# Side-chain changes in a minibinder against a GAF domain-containing protein

The target was a GAF domain-containing protein from Alphaproteobacteria.

Target sequence: MSPTSATFPTIAAHPADHAAIQATLDTLRQTLGMEVAYLSEFVQDRAVFRAVSAPGLEAMISPSQSMDLREVYCKHILDGGLPNLITDTGDHAIAVDLPITQMIPIGSHLSVPIHRADGSVFGMFCFLSRHPRPDLGPDALDMVWSGSAQVAMRIAAHESDAA

Starting minibinder sequence: MTREEVEAFHARNHALFMKQHLEAYAALMKRLEGFPDLDELLNPPAAKQAAKDFMKRDKELYEKYYIPVIRAKEELKKQ

Predicted complex (target, then binder):
């Protein structure tokens, strides 16, 4: 994985919202027992990392870095080719074929989209671990959808103020 | 089905999924408006029920619109 740093508008310019989003990521990551959590924003054809919770893995993934959307799981999740909860990436040919799966590595992945009010996708709210997590079930998705809704409300309020 | 037909099927079903998914998503957002803090995620029964209702609907939509596309793509590979 070779994240690219680029100049993009960022939620980080809004300190109170960033702190709340960071706290949501940290708490959910810890509650789920996942190793990495992040909020991404889609800008053009890139997924830009706007907030990251990745203790011990900061060298691999940091805020303001970005990745090509074709090389991450989110496109396939949005297209219905991969489910929101992947307890073992080895069970999914699409996931096995993505280079990022071998690079981190990714053994389990859980993510949901953040939608804008107009229905477009702002980005993804993502959690992953390097090992399979067969213990994760629907309750994990419930928590992530609820947390993502809180994040989406902050994004919507910010975008409404900026209009 | 040809490759072109499967791709058109996928595009049509994706559009139908997204329309109904966004309706369900808006309903989830509205039901969660009263729970702005993270510690509410673990959660009053009403917030948990909102997430469960959304998940049930989203699973139904996935099964209706994406599972048939996945099966069609698998059948295409057998040819």
């Amino acid at each position: 994985m070779s994240p690219t740093s680029a100049t993009f508008p960022t939620i980080a310019a809004h300190p109170a919202d960033h702190a709340a989003i960071q706290a949501t990521l940290d708490t959910l990551r810890q509650t789920l027992g996942m190793e990495v959590a992040y909020l991404s924003e889609f800008v053009q054809d890139r997924a830009v990392f706007r907030a990251v919770s990745a203790p011990g893995l900061e060298a691999m993934i940091s805020p303001s870095q970005s990745m090509d959307l074709r090389e991450v799981y989110c496109k396939h999740i949005l297209d219905g080719g991969l489910p929101n909860l992947i307890t073992d990436t080895g069970d999914h040919a699409i996931a096995v074929d993505l280079p990022i799966t071998q690079m981190i590595p990714i053994g389990s992945h859980l993510s949901v989209p953040i939608h804008r009010a107009d229905g477009s996708v702002f980005g993804m709210f993502c959690f992953l671990s390097r090992h399979p997590r067969p213990d994760l079930g629907p309750d994990a998705l419930d928590m992530v959808w609820s947390g993502s809704a809180q994040v989406a409300m902050r994004i919507a309020a910010h975008e409404s103020d900026a209009a | 089905m040809t490759r072109e037909e499967v791709e058109a099927f996928h595009a049509r079903n994706h559009a139908l999924f997204m329309k109904q998914h966004l309706e369900a998503y808006a309903a989830l957002m509205k039901r969660l408006e009263g729970f702005p803090d993270l510690d509410e995620l673990l959660n009053p029964p009403a917030a948990k029920q909102a997430a469960k209702d959304f998940m049930k609907r989203d699973k139904e939509l996935y099964e209706k619109y994406y599972i048939p596309v996945i099966r069609a793509k698998e059948e295409l590979k057998k040819q």

All structures and shifts in binding described here were predicted by computation rather than measured.

## Tyr66→Leu

Predicted binding was greatly reduced by Tyr66→Leu in helix 3 of the starting binder, the first parent. The tyrosine had hydrogen-bonded to the backbone of target Leu78 and rested against Asp79 and Gly80. The mutant could not be placed reliably on the target, leaving its contacts unknown, and the parent was retained.

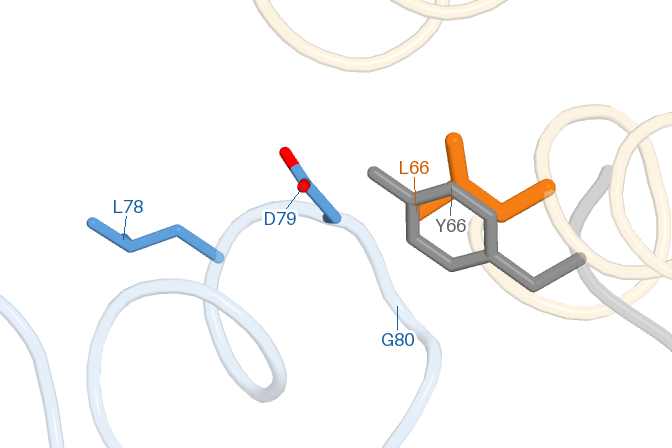
Tyr66→Leu beside target Leu78, Asp79 and Gly80, with the old side chain gray, the new one orange and target residues blue. The close-ups each come from a single predicted structure, whose polar contacts are dashed; a bond that most other predictions lack is treated as absent in the text.

## Leu28→Phe

With Leu28→Phe in binder helix 1, computed binding went up sharply. Leucine had only grazed target Trp145, whereas phenylalanine lay against both Trp145 and Ala149, probably filling this hydrophobic patch more completely. Elsewhere, binder Asp39 gained a salt bridge to target Arg154, and binder Tyr25 lost its hydrogen bond to the target backbone. This mutant became the parent.

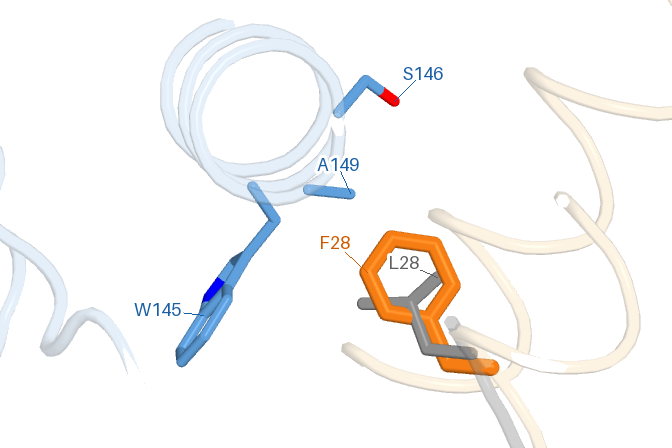
Leu28→Phe with target Trp145, Ser146 and Ala149.

## Met55→Asn

Met55→Asn in helix 3 greatly improved predicted binding. Asparagine preserved methionine's contacts with target Leu141 and Trp145 while adding hydrogen bonds to Asp142 and the Pro138 backbone. A short amide appeared to suit this site, where polar groups bordered nonpolar side chains. The change was carried forward.

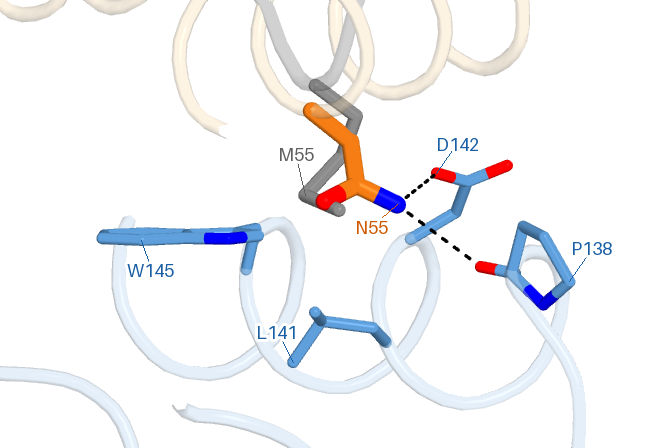
Met55→Asn with target Pro138, Leu141, Asp142 and Trp145.

## Asn55→Trp

The Asn55→Trp mutant ranked far lower than the parent. Tryptophan lay against target Pro138, Leu141 and Asp142, but gave up both hydrogen bonds and the Trp145 contact. Bulk seemed a poor substitute for those interactions, and asparagine stayed.

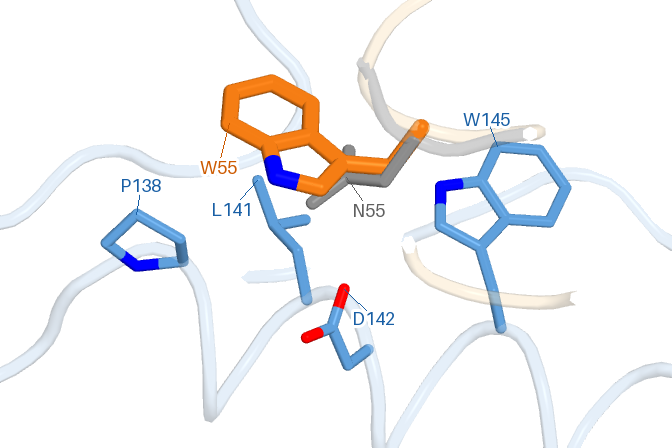
Asn55→Trp with target Pro138, Leu141, Asp142 and Trp145.

## Ala11→Lys and Asp58→Glu

Together, Ala11→Lys in helix 1 and Asp58→Glu in helix 3 left predicted binding essentially unchanged. Neither residue at position 11 engaged the target consistently. Asp58 had brushed target Asn84 and Trp145, and glutamate brushed only Trp145, so little was apparently at stake. Neither change was kept.

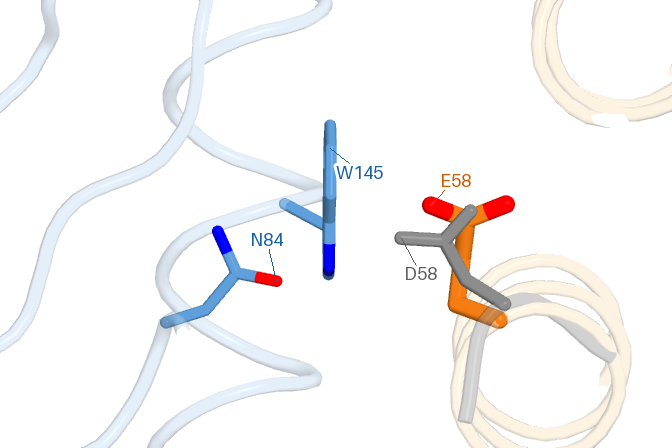
Asp58→Glu near target Asn84 and Trp145.

## Lys52→Asn and Phe54→Met

Computed binding went down steeply when Lys52→Asn and Phe54→Met were combined in helix 3. Phe54 had packed against target Trp145, while Lys52 had lightly touched Asp139 and Asp142. Neither replacement held a steady contact, and the binder shifted on the target. Loss of the aromatic ring was a plausible cause, but the changes were not tested separately. Both were discarded.

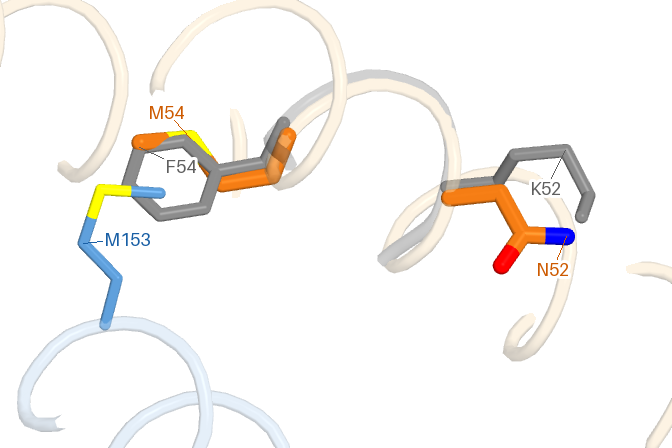
Phe54→Met and Lys52→Asn with target Met153, the old binder superimposed on the new pose.

## Leu32→Val and Asp37→Thr

The pairing of Leu32→Val in helix 1 with Asp37→Thr in the following loop was predicted to be helpful. Before and after, position 32 only skimmed target Ala149 and Met153, and position 37 only skimmed Gln150. Binder Leu38 gained contact with target Leu28, while binder Met29 lost contact with target Met153. These small differences did not clearly explain the gain, and neither change could be credited alone. Both entered the parent.

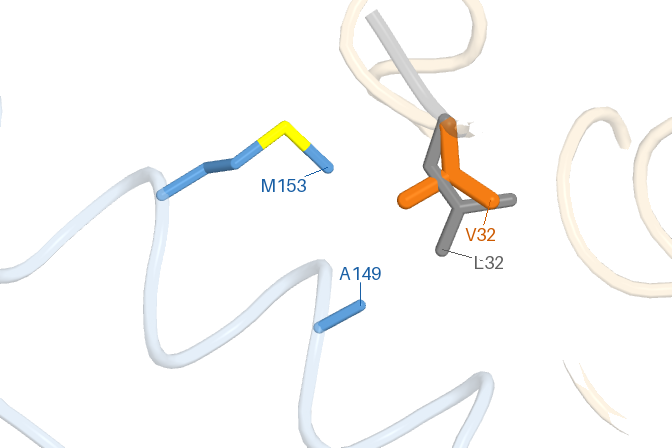
Leu32→Val near target Ala149 and Met153.

## Tyr66→Leu in the updated parent

In this parent, Tyr66→Leu was predicted to be harmless. Leucine kept the contact with target Gly80 but lost Asp79. Binder His14 meanwhile reached target Asp79 and hydrogen-bonded to the Leu78 backbone, perhaps compensating. Tyr66 had already lost its own bond to Leu78 in this parent, which may also explain the contrast with the starting design. The change was not adopted.

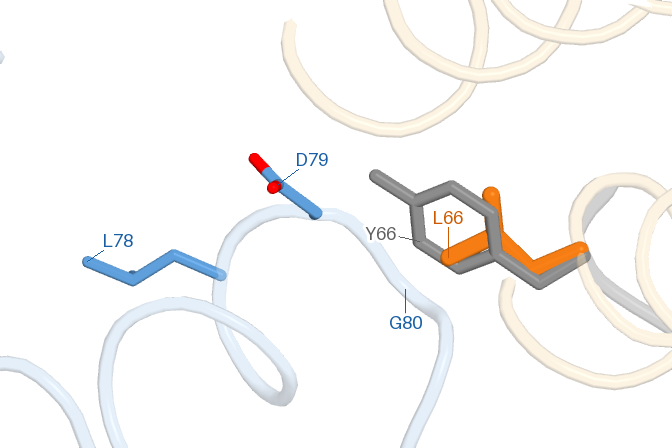
Tyr66→Leu with target Leu78, Asp79 and Gly80.

## Asn55→Ile and Tyr62→Val

A mutant carrying Asn55→Ile and Tyr62→Val in helix 3 ranked far lower and was set aside. Tyr62 had hydrogen-bonded to the backbone of target Gly80 and covered Gly80, Leu82 and Pro83. Neither new side chain could form hydrogen bonds, so two polar anchors were presumably lost at once. No dependable bound arrangement emerged, and each change's share remained uncertain.

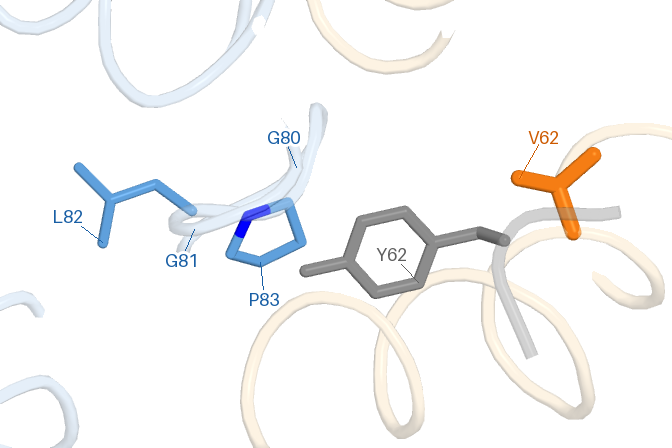
Tyr62→Val with target Gly80, Gly81, Leu82 and Pro83, the mutant superimposed on the parent's pose.

## Asn55→His

Predicted binding held about level with Asn55→His. Histidine retained the hydrogen bond to target Asp142 and the packing against Leu141 and Trp145, but touched Pro138 without bonding to it. New salt bridges from binder Lys52 to target Asp139 and Asp142 may have offset that loss. Asparagine remained in the parent.

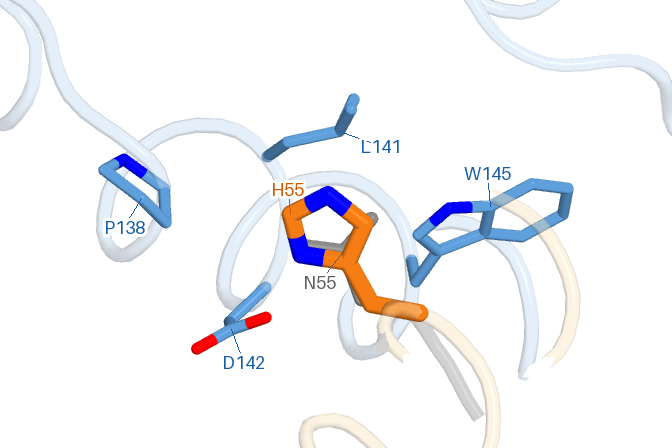
Asn55→His with target Pro138, Leu141, Asp142 and Trp145.

## Tyr25→His and Leu41→Tyr

Combining Tyr25→His in helix 1 with Leu41→Tyr in helix 2 reduced predicted binding. Histidine maintained the contacts with target His115 and Trp145. Leu41, however, had nestled against target Ser146, Ala149, Gln150 and Met153, and tyrosine found no lasting contact there. This suggested position 41 as the source of the loss. The pair was dropped.

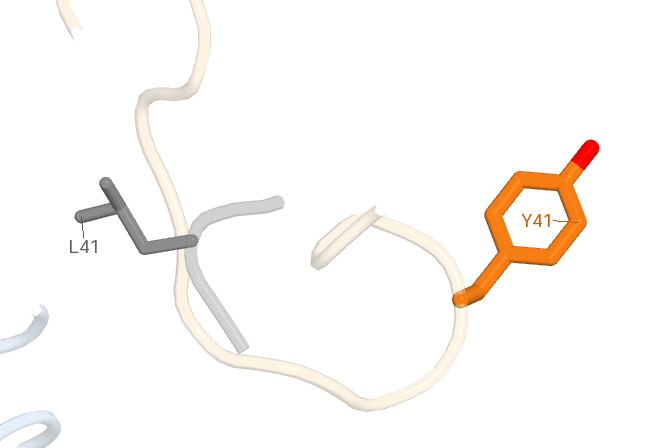
Leu41→Tyr, with the old binder superimposed on the new pose and no target residue close enough to draw.

## Leu22→Asn

Leu22→Asn in helix 1 made little difference to computed binding. Leucine had rested on target His115 and Gly119, which asparagine scarcely reached, and binder His21 also lost its packing against His115. This nonpolar contact therefore seemed dispensable, although the parent kept leucine.

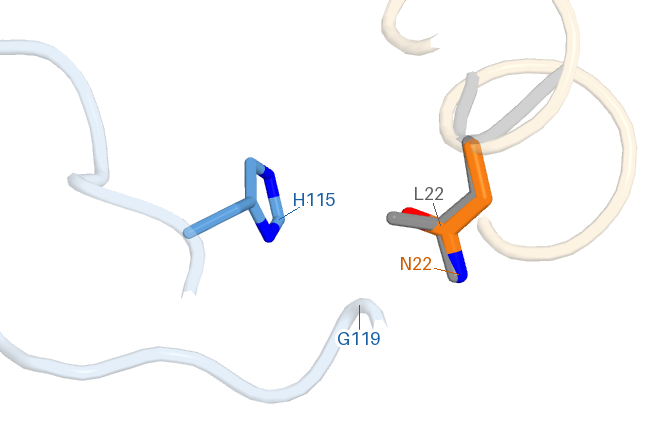
Leu22→Asn near target His115 and Gly119.

## Tyr66→Gln

The Tyr66→Gln mutant ranked alongside the parent and did not replace it. Like leucine, glutamine kept only the contact with target Gly80, while binder His14 again engaged target Leu78 and Asp79. Tolerance of both polar and aliphatic replacements suggested that this parent did not depend on the ring.

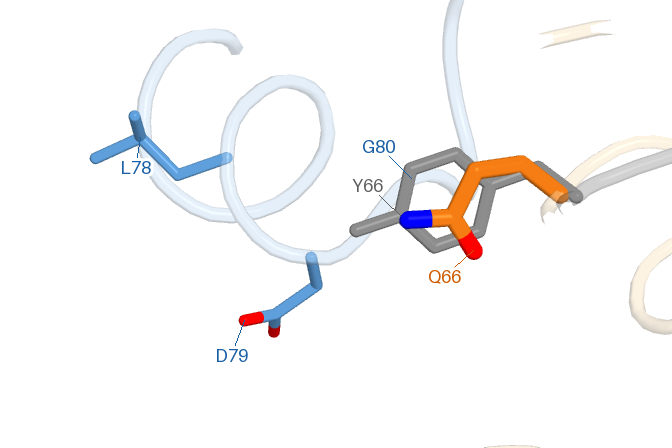
Tyr66→Gln with target Leu78, Asp79 and Gly80.

## Met29→Gln

Met29→Gln in helix 1 was predicted to be neutral. Methionine's packing against target Ala149 and Ala152 dwindled to a light touch, while binder Lys52 gained salt bridges to target Asp139 and Asp142. Either the packing mattered little or the bridges made up for it. The parent was retained.

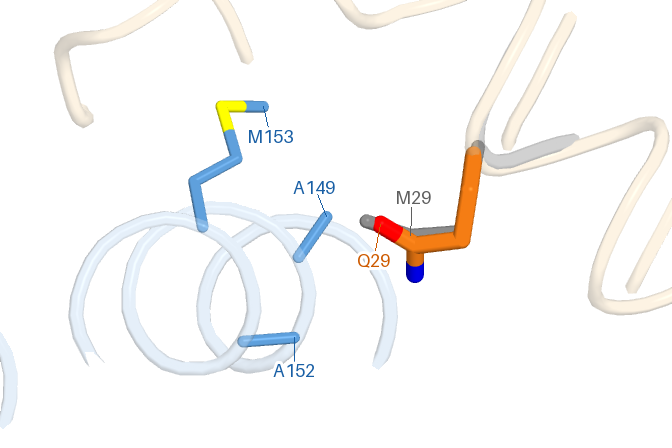
Met29→Gln near target Ala149, Ala152 and Met153.

## Leu38→Tyr and Tyr66→Leu

With Leu38→Tyr in helix 2 and Tyr66→Leu in helix 3, computed binding went down. Tyr38 still met target Thr24 and Thr27 but exchanged target Leu28 for Gln150, and Leu66 again touched only Gly80. Because Tyr66→Leu alone had been harmless in this parent, the likelier cause was a poorer fit of the larger, more polar residue at position 38. Neither change was kept.

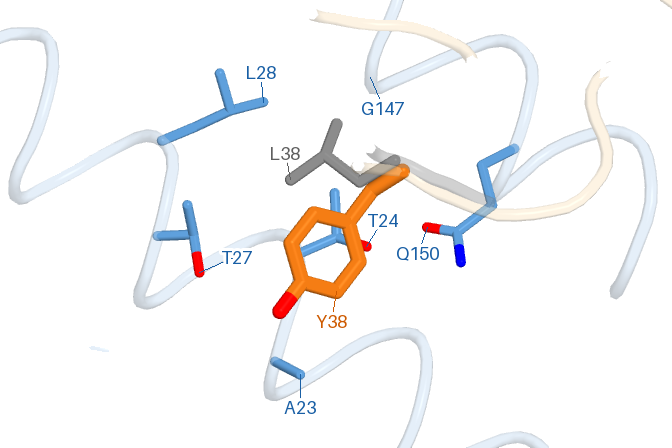
Leu38→Tyr with target Ala23, Thr24, Thr27, Leu28, Gly147 and Gln150.

## Leu41→Tyr

On its own, Leu41→Tyr was predicted to be harmful. Tyrosine contacted target Ala149 and Gln150 but lost Ser146 and Met153, suggesting that its rigid ring followed this helix surface less closely than leucine did. Leucine stayed.

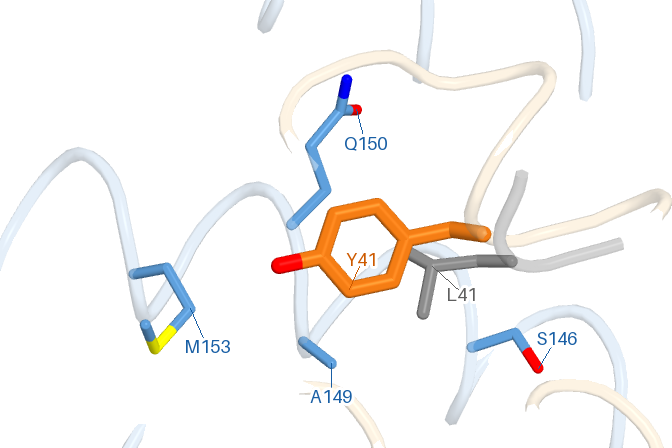
Leu41→Tyr with target Ser146, Ala149, Gln150 and Met153.

## Tyr25→His

Tyr25→His alone left predicted binding about the same and was not adopted. The smaller ring still lay against target His115 and Trp145, which apparently sufficed. This supported Leu41→Tyr as the cause of the loss when the two were combined.

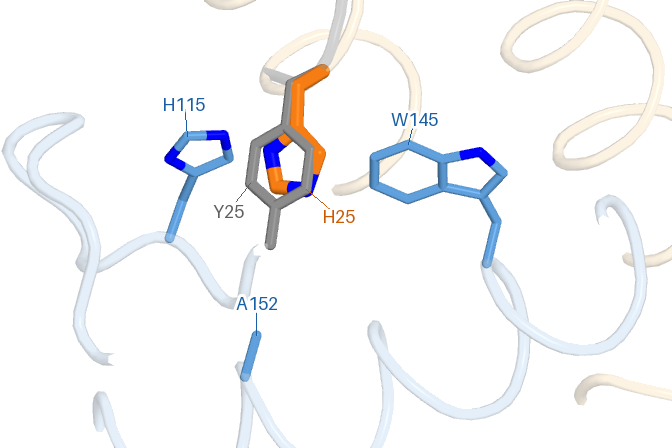
Tyr25→His with target His115, Trp145 and Ala152.

## The final design and the target's preferences

The best design carried Leu28→Phe, Leu32→Val, Asp37→Thr and Met55→Asn. It ranked far higher than the start, and its interface was predicted with confidence.

Final sequence: MTREEVEAFHARNHALFMKQHLEAYAAFMKRVEGFPTLDELLNPPAAKQAAKDFNKRDKELYEKYYIPVIRAKEELKKQ

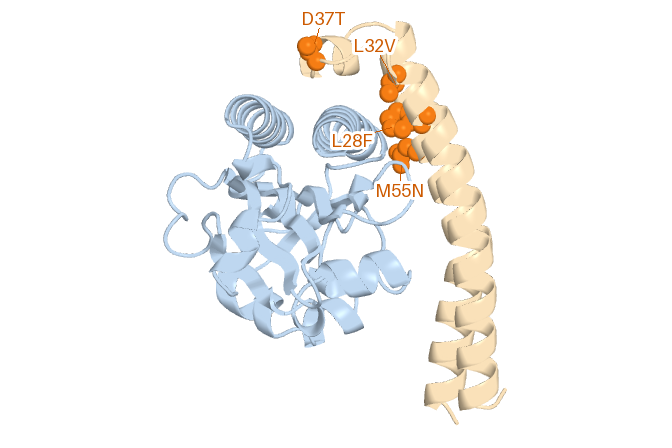
The final complex, with the target pale blue, the binder pale orange and side chains that differ from the start as orange spheres.

The predictions favored aromatic packing around target Trp145, supplied by binder Phe28, Phe54 and Tyr25. The evidence was clearest for Phe28; Phe54 was replaced only in a double mutant, and histidine also served at position 25. Binder position 55 did best with a hydrogen-bond donor able to reach target Asp142, either asparagine or histidine, rather than methionine or tryptophan.

In helix 2, the predictions favored leucine over tyrosine at position 41, facing target Ser146, Ala149, Gln150 and Met153, and probably at position 38, facing target Thr24, Thr27 and Leu28. Binder Val32 and Thr37 were favored as a pair, for unclear reasons.

Against the target loop around Gly80, the predictions supported keeping binder Tyr62 and its hydrogen bond, although it was changed only together with Asn55. Binder positions 22 and 29 accepted polar amides, whereas Tyr66 was replaceable only in the improved parent. The changes to avoid were bulky rings at the closely fitted leucines, and those that stripped away the polar anchors or the aromatic cover over target Trp145.